A surface where exposed aromatic rings sit among charged and polar groups poses a mixed chemical problem: a binder has to cover the rings while replacing the hydrogen bonds their neighbors make with water. Here that surface, built mostly from loops, belongs to a CBM35 domain-containing protein from Kribbella, and the binder is a nanobody. All structures and outcomes below come from computation, with no affinity measured.

Target sequence: MSAVRVVAGLALQVFLHGWMNGSRHLYVADVGWANDYPVVRGSRVRTEAERGMLNNCRVRTGAAGASQGAVAAYIDFPDSWVQNSVYAPVAGSYTLYVGYANGTSTTGTHGVVVNGNNQGVVSYPLTGWDNWREASTSITLAAGWNTVRLTKGDSYTEVDYLESQ

Starting nanobody: QVQLVESGGGLVQAGGSLRLSCAASGSVSIFDRMGWYRQAPGKQRDFLAVIDSDGITYYADSVKGRFTISRDNAKNTAYLQMNSLKVEDTAVYYCAAPKYGPDYKFYWGQGTQVTVSS

Modelled complex:
Amino acid sequence: MSAVRVVAGLALQVFLHGWMNGSRHLYVADVGWANDYPVVRGSRVRTEAERGMLNNCRVRTGAAGASQGAVAAYIDFPDSWVQNSVYAPVAGSYTLYVGYANGTSTTGTHGVVVNGNNQGVVSYPLTGWDNWREASTSITLAAGWNTVRLTKGDSYTEVDYLESQ
Amino acid sequence: QVQLVESGGGLVQAGGSLRLSCAASGSVSIFDRMGWYRQAPGKQRDFLAVIDSDGITYYADSVKGRFTISRDNAKNTAYLQMNSLKVEDTAVYYCAAPKYGPDYKFYWGQGTQVTVSS
């Protein structure tokens, strides 16, 4: 991790020192902050679903192969949802990635609500239970912290994490 | 053929109490989670409470402290004890439950009317 210099109270562009194609490169990106950690546009930011806010659903522990061994489960009543805070350094269109397992017999879905606004659904092809895969959908985020809520859809797919990029 | 059948609704004066029952009928094994909703005329159906087979409960803020959900797993029946009833509690009360398996299914009861008079 290259050093990052930040002047308090300012949003700055920073350069990141990294490797690409076998050589070192200098990158310039806008910097935001997620709980004292610098975040740049183009990086994936993961939030564990079971550490978010849960409504009429709960954490299942002992989820072999899941991040942290736990998942948000029982998203299965009409009012059930899981919600995480997602940081965007600039406003715009992002890809929401959802770590999931779907051990049912049909493709599942969750509704996607960003800052209270319905932005469609994410779809979950079959994986088998404890066979974690990644689904994605496009979302629009405001600069700064956003709420991303996954609401009950067509199945009881379990959710491991959310990431944006 | 699975059915959820509510009973125990009726007319009650404000400040009174009612106990609703929701019995699962058919050849279905025990539901893992059973819940209660209500719908007042012209309003959306509102969540009230849910209980799982281990007795873990979750309540809507609007009824916490006044309503208590319980269940009898041997009878595959959930109960909603409603105390300190208000005119605003007048609604049709619905039992609801998901059934897990290869295919997910969500079941609603037919509803039971609760009318709270002043």

Numbering runs sequentially along each chain, without an antibody scheme. In the starting model, the binder's CDR loops and several framework aromatics gather around the target's Asp76 to Asp79 segment. Each step mutates the parent, meaning the best design so far.

The variant with arginine 33 to lysine and tyrosine 104 to valine is predicted to lose much of its affinity. In the parent, Arg33 in CDR1 forms a salt bridge with target Asp76 and hydrogen bonds to Asn56 and the Tyr74 backbone, while the binder's Tyr104 in CDR3 bonds to the Asp76 backbone. The variant cannot be placed reliably on the target. Lysine lacks arginine's branched array of donors, and valine has neither ring nor hydroxyl, so either could be responsible.

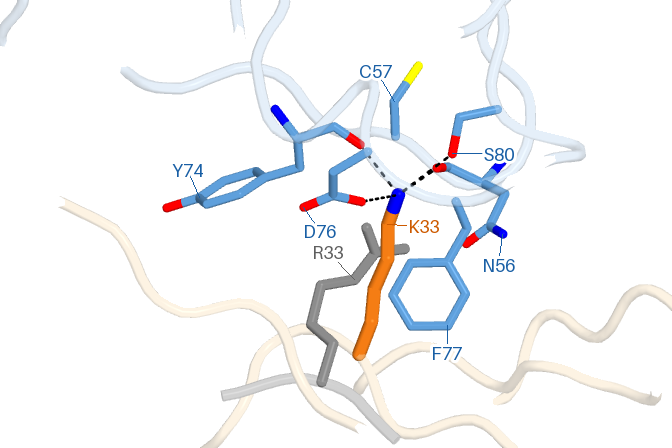
Arginine 33 to lysine, with the old side chain gray, the new one orange, and target residues including Asn56, Tyr74 and Asp76 blue. Only one of the repeated predictions is pictured each time, with dashes for its possible hydrogen bonds; only those that persist from model to model count as bonds in the text.

The expected outcome of phenylalanine 106 to valine is a loss of binding. This CDR3 ring rests against target Phe77 and Pro78, whereas valine reaches only the proline. A small branched group is probably a poor substitute for a broad aromatic face, and Phe106 stays.

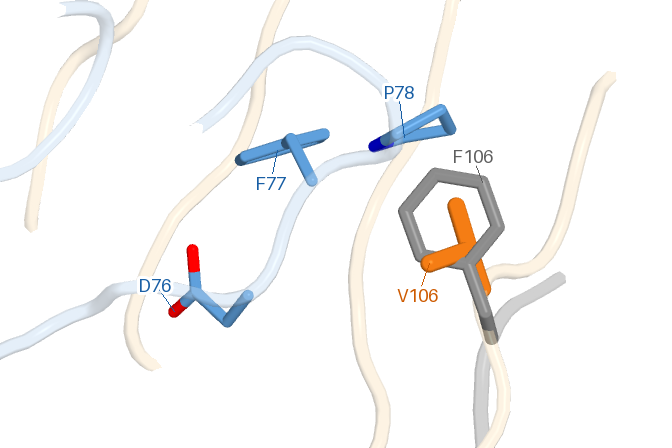
Phenylalanine 106 to valine, beside target Asp76, Phe77 and Pro78.

With proline 98 mutated to asparagine, the binder is modeled to bind about as before. Both residues touch target Phe77 from CDR3, and the amide replaces packing against Asp76 with a hydrogen bond. Meanwhile binder Tyr104 loses contact with target Lys152. The changes may offset each other, and the parent stands.

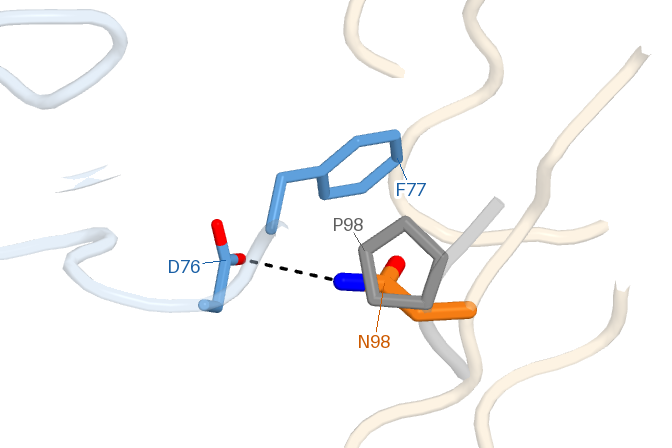
Proline 98 to asparagine, beside target Asp76 and Phe77.

As for tyrosine 58 to tryptophan, predicted binding is much like the parent's. The CDR2 tyrosine lies against target Asn55 and Asn56 and hydrogen bonds to the former; tryptophan keeps only the Asn56 contact. That bond seems dispensable when a larger ring is present, but the mutation is not kept.

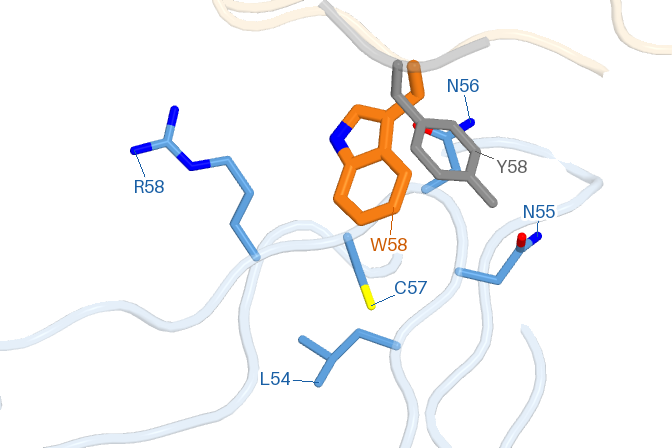
Tyrosine 58 to tryptophan, near target Asn55 and Asn56.

Modeling suggests that, upon mutating isoleucine 56 to tyrosine, the binder gains affinity. The CDR2 isoleucine only grazes target Arg58, whereas tyrosine packs against it, and binder Asp54 gains a salt bridge to the same arginine. An aromatic face suits the flat, positive guanidinium group and may steady it near the carboxylate. This variant becomes the parent.

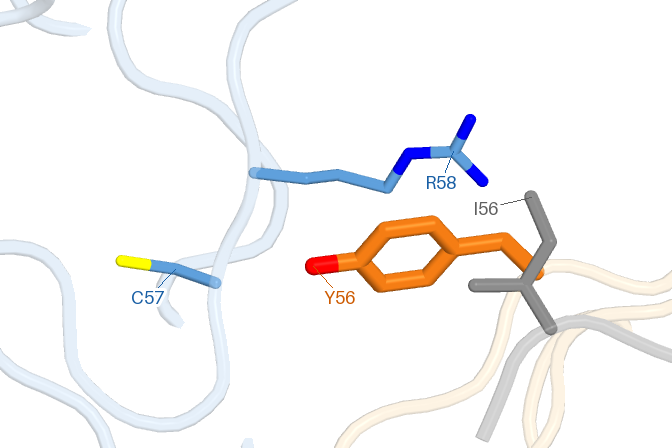
Isoleucine 56 to tyrosine, beside target Cys57 and Arg58.

The variant combining arginine 33 to threonine with aspartate 103 to glutamine behaves in the model as a severely compromised binder, with no dependable bound arrangement. Threonine is too short and uncharged to reproduce the arginine's network, and the CDR3 mutation puts a hydrogen bond to target Ser105 at risk. Both pairs that remove Arg33 fare badly, which implicates it without isolating it.

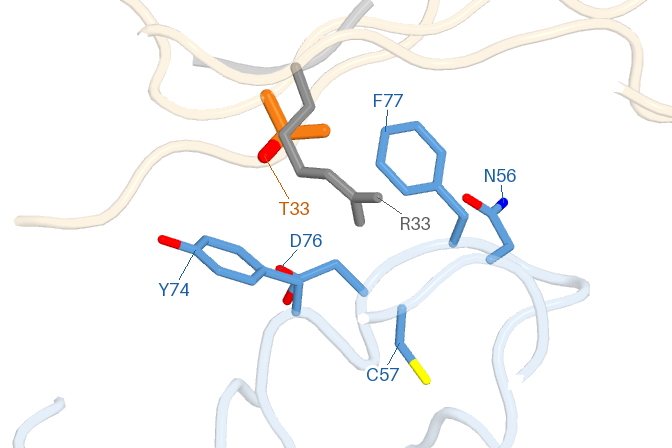
Arginine 33 to threonine, near target Asn56, Tyr74, Asp76 and Phe77.

The tyrosine 100 to glycine variant is predicted to lose affinity. The CDR3 tyrosine hydrogen bonds to target Asp76 and leans on both it and Tyr156; glycine scarcely reaches Tyr156. The backbone of binder Lys99 picks up a bond to that target tyrosine, but binder Pro102 loses one to target Ser105. Removing the side chain probably leaves a gap and loosens the loop.

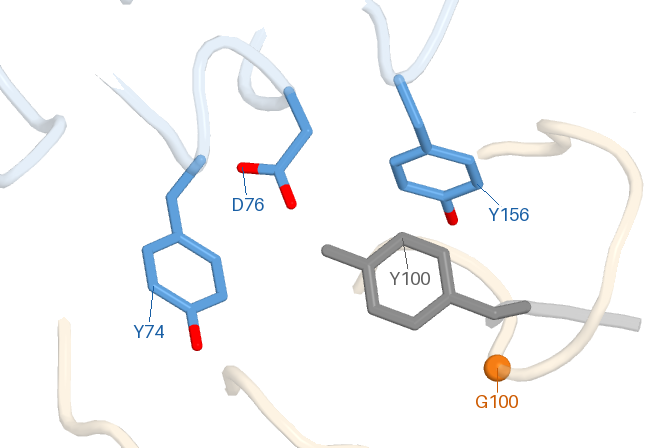
Tyrosine 100 to glycine, beside target Tyr74, Asp76 and Tyr156.

The computed outcome of tyrosine 100 to arginine is a gain in binding. Arginine preserves the packing against target Asp76 and Tyr156, adds Tyr74, and exchanges the hydrogen bond to Asp76 for a salt bridge. A long cationic side chain plausibly suits an acid flanked by rings. Arg100 joins Tyr56 in the parent.

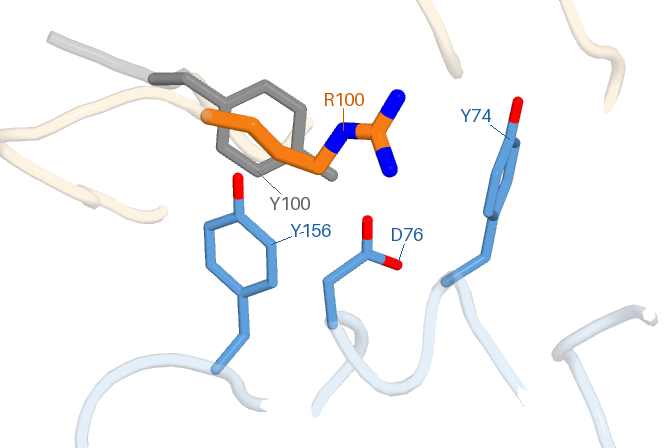
Tyrosine 100 to arginine, beside target Tyr74, Asp76 and Tyr156.

Once proline 102 to tyrosine and phenylalanine 106 to tyrosine are introduced, the binder is expected to bind far more loosely. Tyr102 keeps the backbone bonds to target Ser105 and adds packing there and on Thr104. However, binder Tyr106 loses target Phe77, and binder Tyr104 loses its Asp76 bond and Lys152 contact. Giving up proline's rigidity, or bringing a hydroxyl to a nonpolar patch, could each disturb CDR3. Neither mutation is kept.

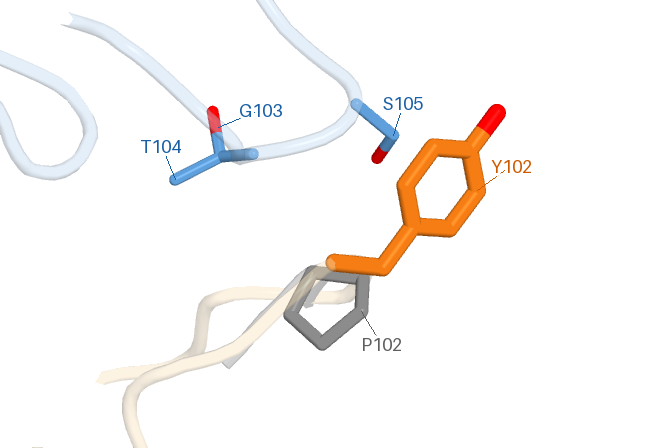
Proline 102 to tyrosine, beside target Gly103, Thr104 and Ser105.

For glycine 35 to lysine, the prediction is much weaker binding. This CDR1 glycine just brushes target Phe77, and the variant yields no trustworthy complex. Because binder Arg33, Tyr37 and Val50 already surround that ring, there is probably no room for a long, charged side chain.

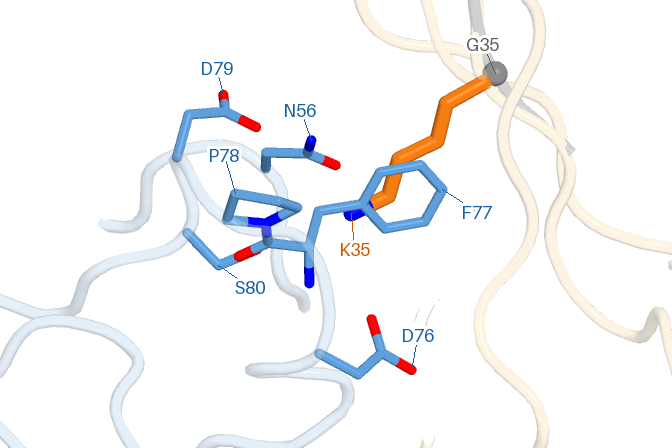
Glycine 35 to lysine, overlaid on the parent's pose, near target Asp76, Phe77 and Asp79.

Modeling suggests that, with proline 98 to phenylalanine and lysine 105 to serine, the binder gains affinity. Phe98 retains contact with target Asp76 and Phe77 and extends to Tyr156, while binder position 105 has no lasting target contact before or after. Elsewhere, binder Arg33 gains a bond to the target's Asn56 backbone, and Arg100 gives up its Asp76 salt bridge. A ring spanning two target aromatics is an appealing explanation, though the serine's share cannot be separated. Both mutations enter the parent.

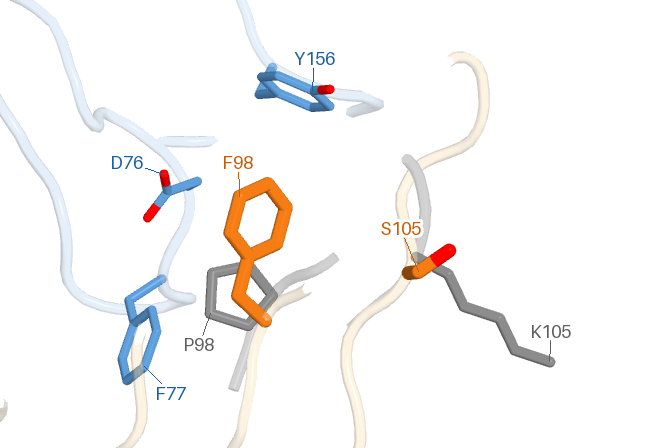
Proline 98 to phenylalanine and lysine 105 to serine, with target Asp76 and Phe77.

The tyrosine 104 to phenylalanine variant behaves as a weaker binder in the model. Without the hydroxyl, the bond to the target's Asp76 backbone disappears. The ring still meets Ser155 and Tyr156, but leaves Asp76 and Lys152 and touches target Thr104 instead. The hydroxyl appears to anchor the ring, and tyrosine stays.

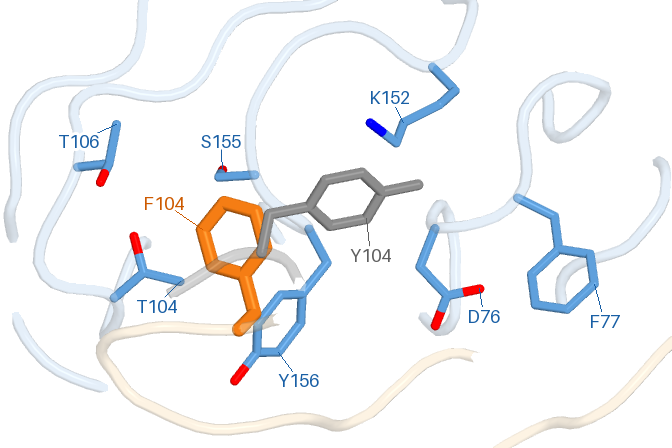
Tyrosine 104 to phenylalanine, among target Asp76, Thr104, Lys152, Ser155 and Tyr156.

The aspartate 103 to serine variant is predicted to keep roughly the parent's affinity. Aspartate hydrogen bonds to target Ser105, whereas serine merely skims Ser105 and Tyr156. That bond may be worth little because water competes for both partners. The parent is unchanged.

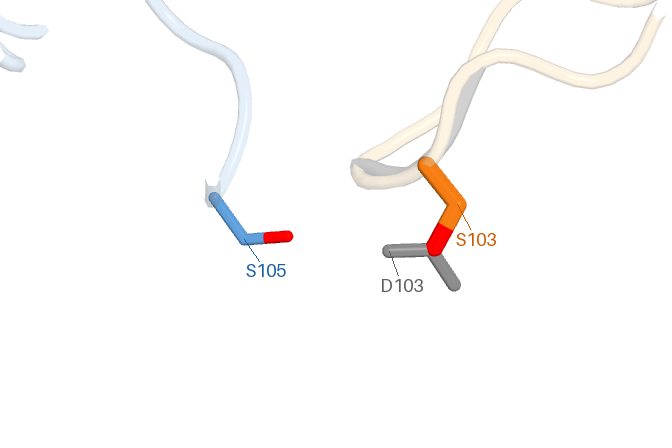
Aspartate 103 to serine, beside target Ser105.

The modeled outcome of glycine 101 to serine is a large loss of binding. The glycine backbone hydrogen bonds to target Tyr156, but serine makes no stable contact, and binder Pro102 loses its backbone bonds to target Ser105. Binder Asp103 now touches target Thr104, and Arg100 pairs with target Glu158, close to the like charge of Arg60. Glycine probably permits a loop shape that serine disfavors.

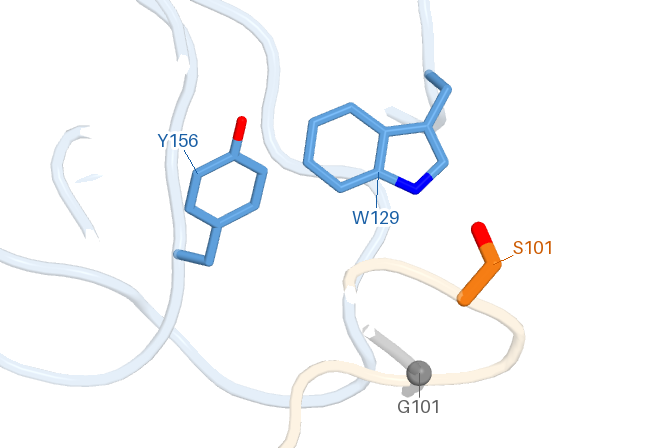
Glycine 101 to serine, beside target Trp129 and Tyr156.

With phenylalanine 106 mutated to methionine, the binder is expected to bind far more loosely. Methionine still touches target Phe77 and Pro78, so the local contacts do not explain the loss. Binder Arg100 again sits near target Glu158 and Arg60, which may signal a shifted CDR3. Phenylalanine is retained.

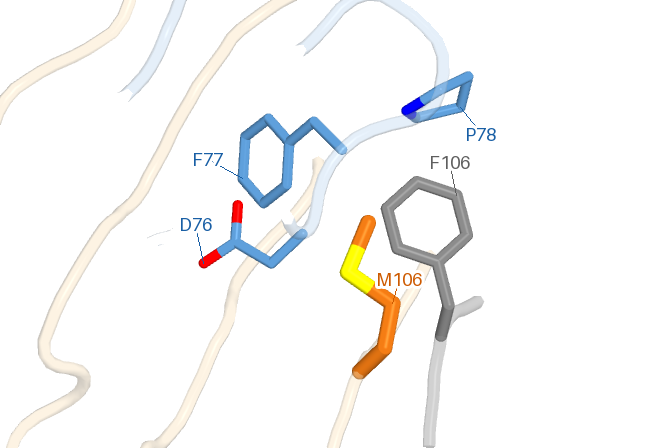
Phenylalanine 106 to methionine, beside target Asp76, Phe77 and Pro78.

The best design overall carries isoleucine 56 to tyrosine, proline 98 to phenylalanine, tyrosine 100 to arginine and lysine 105 to serine. It is predicted to bind far better than the starting nanobody, through a confidently modeled interface.

Final nanobody: QVQLVESGGGLVQAGGSLRLSCAASGSVSIFDRMGWYRQAPGKQRDFLAVIDSDGYTYYADSVKGRFTISRDNAKNTAYLQMNSLKVEDTAVYYCAAFKRGPDYSFYWGQGTQVTVSS

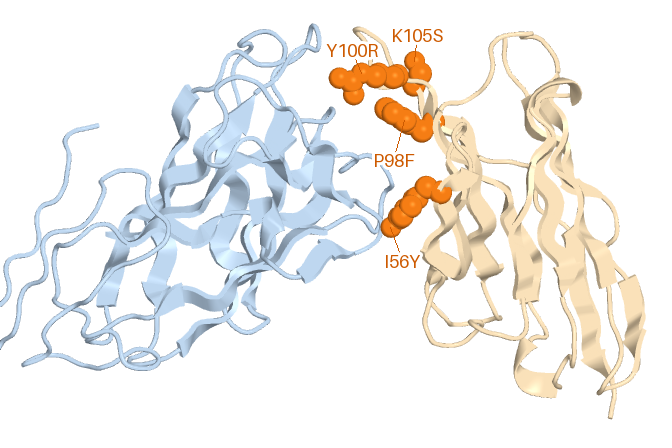
The final complex, with the target pale blue, the binder pale orange, and side chains that differ from the start as orange spheres.

The predictions favor a binder that surrounds target Phe77 and Pro78 with nonpolar surface while satisfying the nearby polar groups. On the binder, Tyr37, Val50, Phe98, Phe106 and Trp108 supply that surface, and Arg33 and the Tyr104 hydroxyl engage target Asp76. The evidence for Arg33 and Phe98 comes only from paired mutations, and Tyr37, Val50 and Trp108 are untested.

They also favor an aromatic ring at binder position 56, supported by Asp52 and Asp54, against target Arg58. Position 100 does best with arginine, which ends up against target Trp129 and Tyr156, so its reach may matter more than any one salt bridge. Gly101 and Pro102 present the CDR3 backbone to target Tyr156 and Ser105, while binder positions 58 and 103 tolerate the single replacements tried. The models argue against a long charged residue at 35, even a small side chain at 101, removing the hydroxyl at 104, and trading the ring at 106 for an aliphatic group.